# Reading a nanobody interface with a DUF4249 protein, one substitution at a time

The target, a DUF4249 family protein from Ignavibacteria (possibly a single domain of it): MKKFLEILLITTMLLFFSLSCREEVIEPNIFVENVNDPVQLNERNSYTFLLNANSFSMDLTVFPFINSSRSRISVTLIDYQAGYAKLTIQDYDNRERYTYFAAEDISLYTDIIDGYIPESVIIRTEDFSGKIKIELRKSL

The starting nanobody: EVQLVESGGGLVQAGGSLGLSCSASGLTVSDAYMGWYRQAPGKQREFVARILWDDTTNYADTVKGRFTISRDNAKNTVYLQMNSLKPEDTAVYYCSSRTLEGGEYWGQGTLVTVSS

The predicted pose of the binder on its target:
Amino acid sequence: MKKFLEILLITTMLLFFSLSCREEVIEPNIFVENVNDPVQLNERNSYTFLLNANSFSMDLTVFPFINSSRSRISVTLIDYQAGYAKLTIQDYDNRERYTYFAAEDISLYTDIIDGYIPESVIIRTEDFSGKIKIELRKSL
Amino acid sequence: EVQLVESGGGLVQAGGSLGLSCSASGLTVSDAYMGWYRQAPGKQREFVARILWDDTTNYADTVKGRFTISRDNAKNTVYLQMNSLKPEDTAVYYCSSRTLEGGEYWGQGTLVTVSS
């Protein structure tokens, strides 16, 4: 009786968790087809970076247009094979306030950035092979 | 073509005040990040103040409480009011702009000298 209720509860939670994430966890086209040709979309309160990399090294600085001291970073990485991608966020004093390393498959990583407006986002790759999406968006 | 033209620099005694202006053409100041940077002799250029498209402002810690950035959208002009000036505020002050399309623009600078 207890074991059946525990299995039912766990199964219900797994099903609920699966249903709740079905439309949001992984999008079929999170990457661009062009190899080593990053795509950026910089909008008011939303920045998106997409890269399909094959042994690619780059160093890119971008200036997002976020008007809030509270934002959300999201990272998805699929088909990881080699190297790494590094994300750094600085404030207006060039202080590194956030750093994230990506060197494995990541279905969805999210985090809240709070207490400063992102001034610059530095995206660096070193011999990187994989398909990565990085998003920075204003959080309410 | 984008142009940023600073004016209002000069010589001022310590404790005094000075207002700088940045007149923009080729862009709309209310659609961009507008800011002020400064460079003292022998030093790296440093951030001073910024005003965002929604009038949100940011200041370097060294000027907070003494400097005020503002914007007049009708004149397409950005201002920097500098109060309680110190000799260490002596620098060339540059107006800057960053647009959503990724453009970065700088004026030629205006010299501010604060004497003891």

The site consisted mostly of target loops, including Arg44–Asn45, Phe63–Asn67 and the region around Tyr92, with Asn42, Glu43 and Glu119 contributed by strands. It mixed aromatic rings with polar and charged groups. The nanobody met it with all three binding loops (CDR1, CDR2 and CDR3) and part of its framework. Numbering runs sequentially along each chain, not by an antibody scheme.

A script made each substitution in the incumbent, the best design so far. Every structure and change in binding described here was predicted, not measured.

## 1. Trp53→His

The binder's Trp53, in CDR2, lay against target Arg44, Asn45, Phe65 and Asn67. When the histidine variant was examined, the result was a predicted loss relative to the incumbent. It could not be placed reliably on the target, so no contacts explained the loss. Tryptophan stayed.

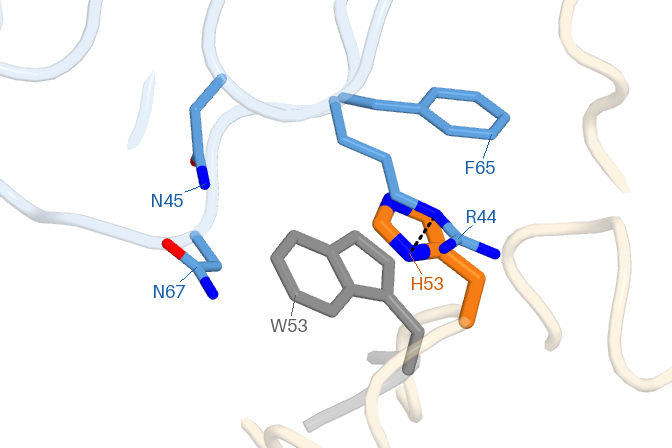
Trp53→His, with the old side chain in gray, the new one in orange, and target Arg44, Asn45, Phe65 and Asn67 in blue. Only one of the repeated predictions is pictured each time, with dashes for its possible hydrogen bonds; the text goes by what most predictions agree on, which may be fewer bonds.

## 2. Arg98→Ile

In CDR3, Arg98 rested on target Phe63 and formed a salt bridge with Glu119. Set against the incumbent, the isoleucine variant was predicted to bind more weakly and was dropped. Its binding geometry was uncertain, though isoleucine has neither arginine's charge nor its reach.

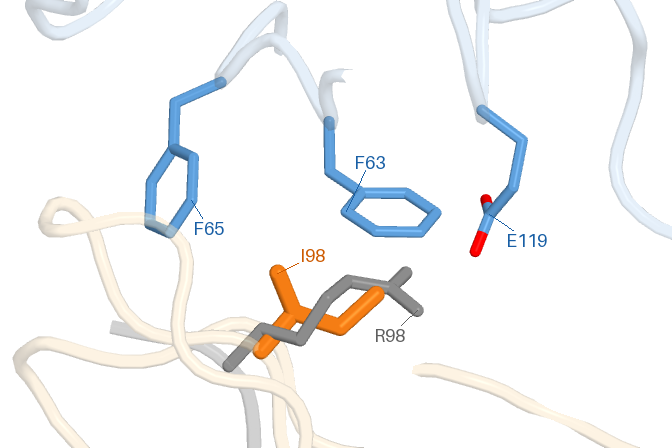
Arg98→Ile beside target Phe63, Phe65 and Glu119.

## 3. Tyr59→Met

Tyr59, in CDR2, hydrogen-bonded through its backbone to target Tyr92. The predicted call for methionine was little change in binding. Met59 kept no consistent contact with the target, suggesting that the bond had been dispensable. The incumbent stood.

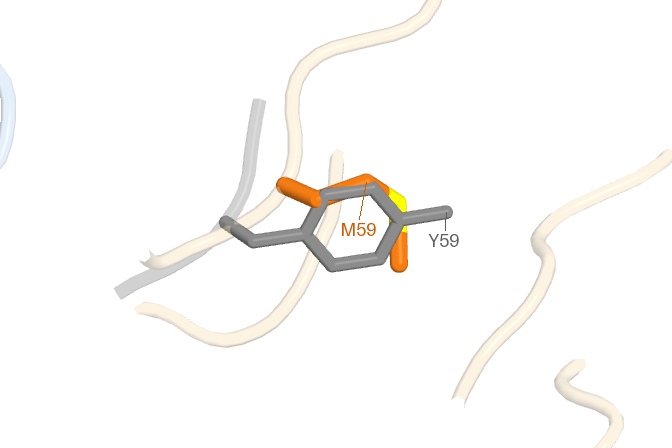
Tyr59→Met, with no target residue near enough to draw.

## 4. Tyr33→Phe

Tyr33, in CDR1, leaned on target Phe65 and hydrogen-bonded to the backbone of Pro64 and Ile66. In summary, phenylalanine was a roughly neutral change in the prediction and was not kept. It preserved the Phe65 contact without the hydrogen bonds, so the hydroxyl apparently added little.

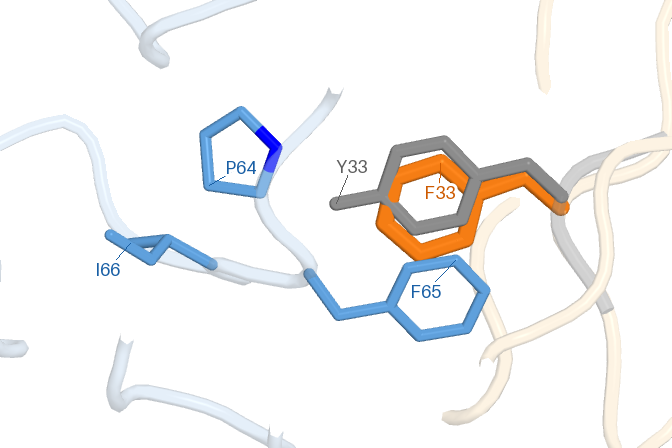
Tyr33→Phe with target Pro64, Phe65 and Ile66.

## 5. Asp54→Ser

Asp54, in CDR2, touched target Asn67 and hydrogen-bonded to it. The serine variant's modelled grip was about as tight as before. Ser54 reproduced both interactions, implying that they needed no negative charge, while binder Tyr33 lost its bond to target Pro64. Aspartate remained.

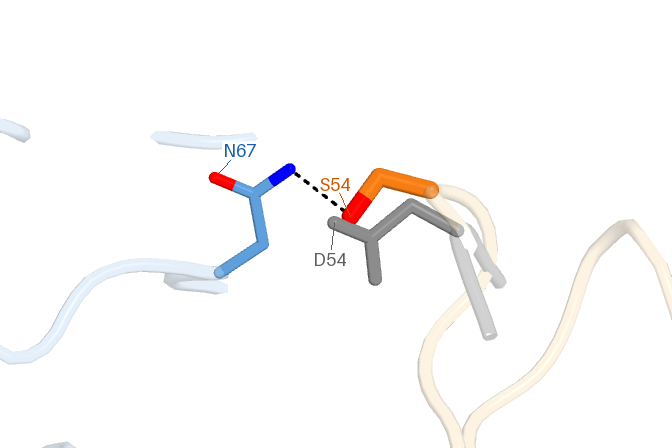
Asp54→Ser next to target Asn67.

## 6. Arg98→Tyr

Tyrosine replaced the CDR3 arginine that contacted target Phe63 and Glu119. Introduced into this binder, it was a setback for predicted binding and was discarded. No dependable pose emerged, which left the cause open.

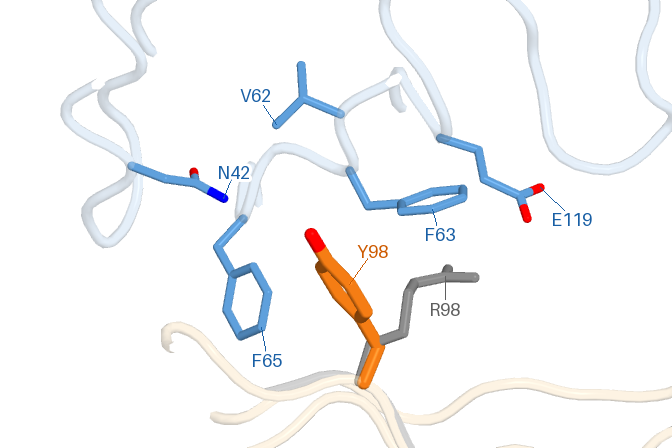
Arg98→Tyr among target Asn42, Val62, Phe63, Phe65 and Glu119.

## 7. Arg50→Ile

Arg50, in CDR2, formed its own salt bridge with target Glu119. For the isoleucine variant, the result was a large predicted gain, and it became the incumbent.

Ile50 gave up the salt bridge and settled against target Tyr92. A compact hydrocarbon side chain probably suited that ring better. Burying a charge means stripping away its water, a cost that a salt bridge does not always repay.

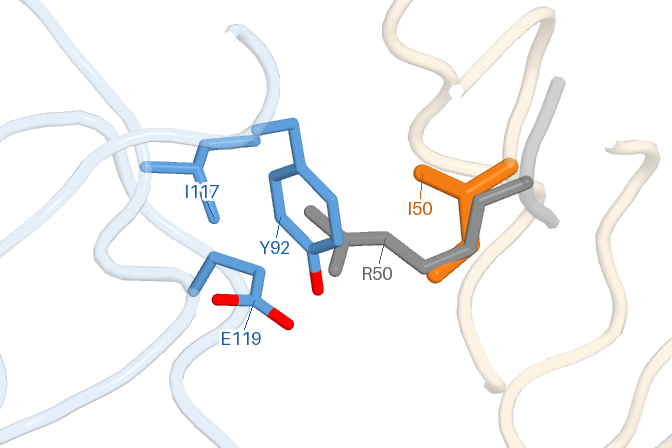
Arg50→Ile with target Tyr92, Ile117 and Glu119.

## 8. Arg98→Thr

With Ile50 in place, binder Arg98 still met target Phe63 and paired with Glu119. Compared with the incumbent, the threonine variant was expected to bind more weakly and was rejected. Thr98 retained the Phe63 contact, and binder Leu100 gained a backbone hydrogen bond to target Asn42. Apparently this did not make up for arginine's charge and length.

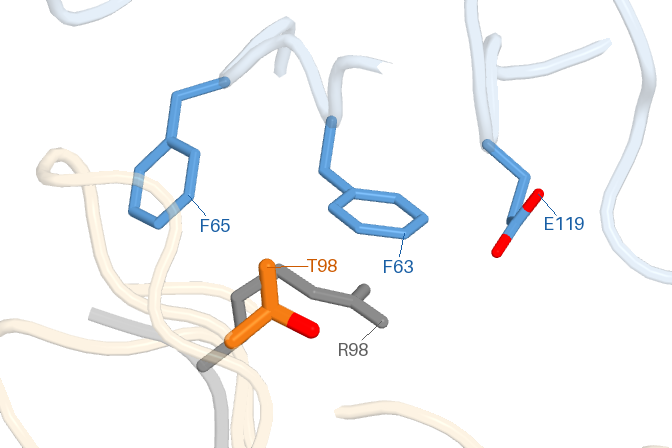
Arg98→Thr near target Phe63, Phe65 and Glu119.

## 9. Arg98→Ile

Isoleucine again replaced the arginine spanning target Phe63 and Glu119, now in the Ile50 design. The predicted call was sharply reduced binding, so arginine stayed. Ile98 reached Phe63 but could form no salt bridge, suggesting that simply offering that ring a greasy neighbour was insufficient.

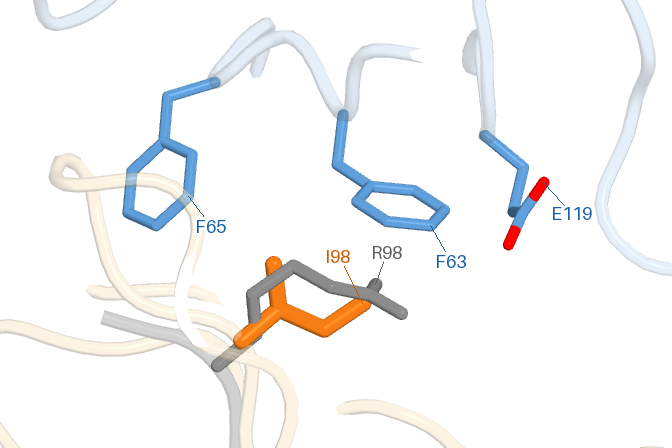
Arg98→Ile with target Phe63, Phe65 and Glu119.

## 10. Arg98→Tyr

Tyrosine was also retried in the Ile50 design, where Arg98 engaged target Phe63 and Glu119. The variant's computed grip was far looser than before, and it was set aside. Tyr98 likewise kept Phe63 and lost Glu119. Small polar, aliphatic and aromatic replacements had all fallen short, pointing to arginine's charge, its long flexible shape, or both.

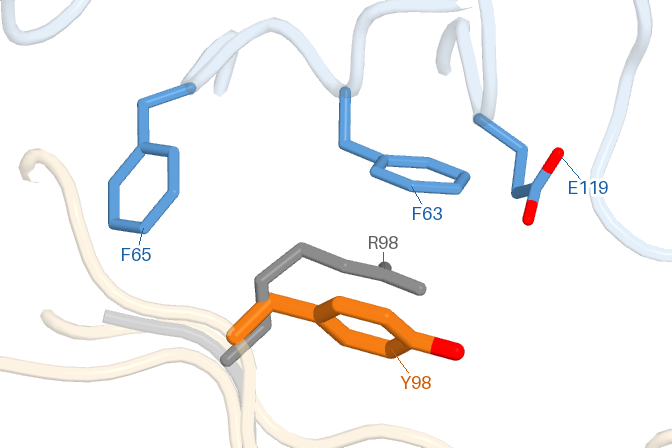
Arg98→Tyr beside target Phe63, Phe65 and Glu119.

## 11. Asp31→Ala

Asp31, in CDR1, formed a salt bridge with target Arg44. Introduced here, alanine was about neutral for predicted binding and was not adopted. Ala31 only grazed Arg44, so the charge pair seemed to contribute little, as is common when water competes for both partners.

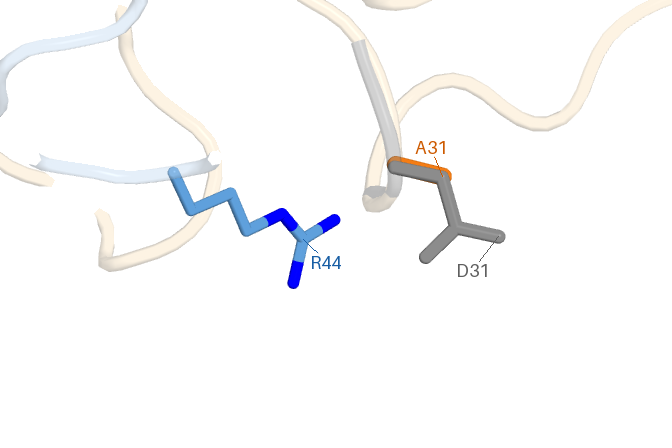
Asp31→Ala next to target Arg44.

## 12. Trp53→His

Histidine returned at position 53, this time alongside Ile50, replacing the tryptophan that covered target Arg44, Asn45, Phe65 and Asn67. The result was a predicted gain over the incumbent, and the substitution was carried forward.

His53 sat against Arg44 and Asn67, hydrogen-bonded to Asn45 and Asn67, and also bonded to Asn67 through its backbone. Binder Leu52 picked up target Ile117, and binder Thr56 met Asn67 as binder Asp54 lost its hold there. The smaller, polar ring plausibly matched the target's amides better. The same substitution had lost in the starting design, so its value appeared to depend on Ile50.

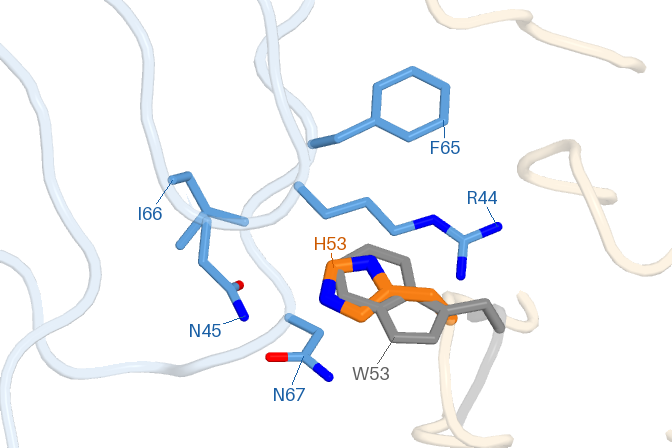
Trp53→His among target Arg44, Asn45, Phe65, Ile66 and Asn67.

## 13. Tyr33→Arg

Binder Tyr33 now touched target Phe65 and bonded to the backbone of Ile66. In summary, arginine was a predicted improvement and joined the incumbent.

Arg33 lay against target Phe65 and Tyr92, hydrogen-bonded to Tyr92 and the backbones of Pro64 and Glu119, and took over the Glu119 salt bridge from binder Arg98. Elsewhere, binder Ser30 gained a backbone hydrogen bond to target Arg44, and His53 reached target Phe65. Arginine probably fitted because it can lie along aromatic rings while its charged tip donates hydrogen bonds in several directions.

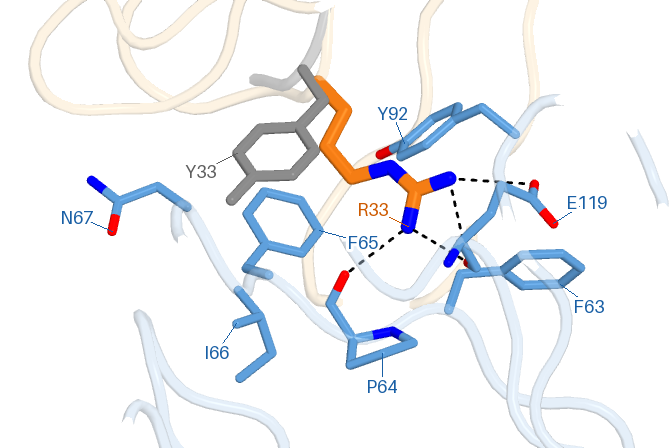
Tyr33→Arg with target Phe63 through Asn67, Tyr92 and Glu119.

## 14. Arg98→Gly

Binder Arg98, now without its salt bridge, still rested on target Phe63. The glycine variant's predicted grip was far looser than before, and arginine was retained.

Gly98 left Phe63 and merely brushed target Phe65. Binder Ser30 and His53 lost their backbone bonds to the target, although Asp54 regained its bond to target Asn67. Arg98 therefore seemed to offer more than a charge pair, perhaps covering Phe63 and steadying a loop that glycine would make floppier.

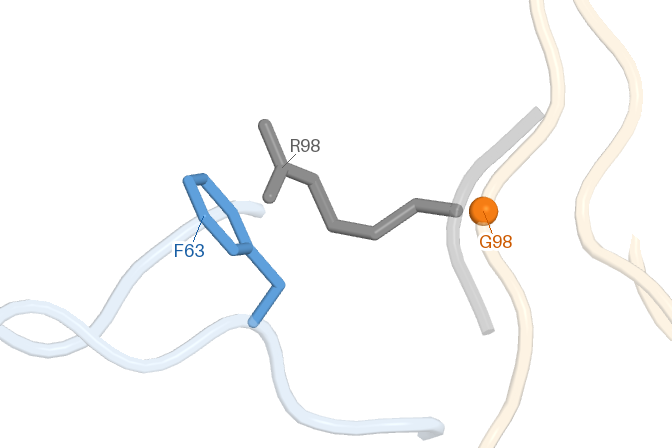
Arg98→Gly beside target Phe63.

## 15. Asp54→Thr

Binder Asp54 had only a glancing contact with target Asn67 at this point. Introduced into this design, threonine was a large setback for predicted binding and was dropped. There was no trustworthy pose to explain why. Since serine had been tolerated in the starting design, one possibility is that threonine's branched side chain strained CDR2.

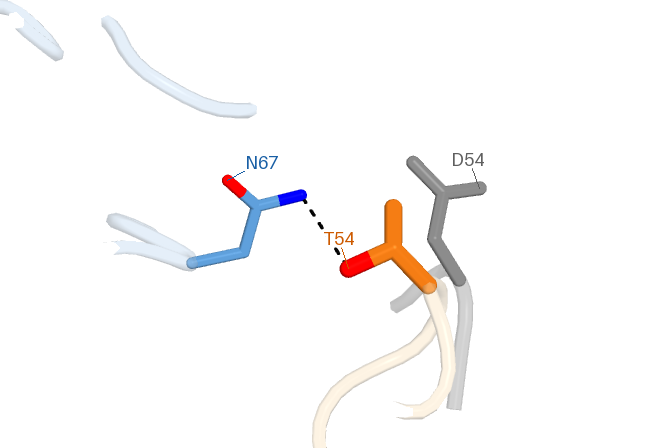
Asp54→Thr near target Asn67.

## 16. Leu52→Phe

Leu52, in CDR2, nestled against target Asn67 and Ile117. With phenylalanine, the computed result was a loss relative to the incumbent, which stood.

Phe52 kept those contacts and added target Ile66. Binder Asp31, Asp54 and Asp61 gained polar interactions with target Arg44, Asn67 and Arg95, respectively. However, binder Arg33 lost its bonds to the target backbone, and Ser30 its bond to target Arg44. The bulkier ring may have displaced interactions worth more than those it added.

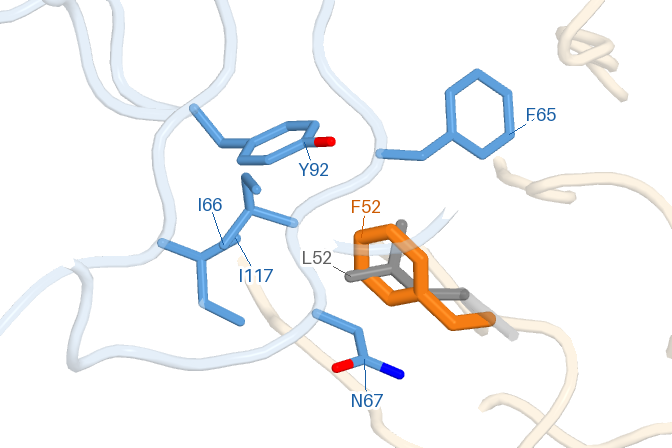
Leu52→Phe among target Phe65, Ile66, Asn67, Tyr92 and Ile117.

## 17. Thr56→Val

Thr56, in CDR2, both touched target Asn67 and hydrogen-bonded to it. Against the incumbent, the valine variant was predicted to bind more tightly and took its place. Val56 kept the contact without the bond. Valine has nearly threonine's shape, with a methyl in place of the hydroxyl, so it may have filled the same space while shedding water more easily.

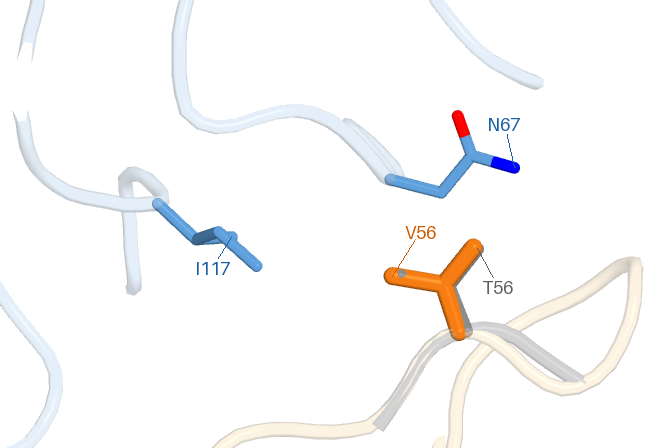
Thr56→Val with target Asn67 and Ile117.

## What this target wants from a binder

The best design overall: EVQLVESGGGLVQAGGSLGLSCSASGLTVSDARMGWYRQAPGKQREFVAIILHDDVTNYADTVKGRFTISRDNAKNTVYLQMNSLKPEDTAVYYCSSRTLEGGEYWGQGTLVTVSS

It carried Tyr33→Arg, Arg50→Ile, Trp53→His and Thr56→Val. Its predicted binding was far better than the starting nanobody's, and its interface was modelled with confidence.

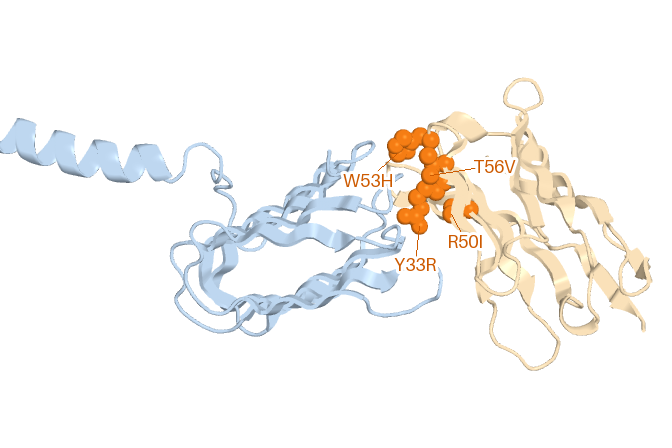
The whole final complex, with the target in pale blue, the binder in pale orange and the substituted side chains as orange spheres.

The predictions favored hydrophobic company for target Tyr92, supplied by binder Ile50 alongside framework Phe47. They favored arginine at position 33, where it linked target Glu119 with Phe65, Tyr92 and the nearby backbone. Around target Asn45 and Asn67, they preferred a small hydrogen-bonding ring at binder position 53, provided Ile50 was present, flanked by modest aliphatic side chains at 52 and 56. In CDR3, Arg98 against target Phe63 beat every replacement tried. Binder Leu100 covered target Asn42, Glu43 and Phe65 but was never varied.

The predictions argued against replacing binder Arg98, enlarging Leu52 to phenylalanine or putting threonine at 54, and were largely indifferent to alanine at 31 or methionine at 59. They also gave no reason to protect every polar bond: the gains at binder positions 50 and 56 each came with one being surrendered.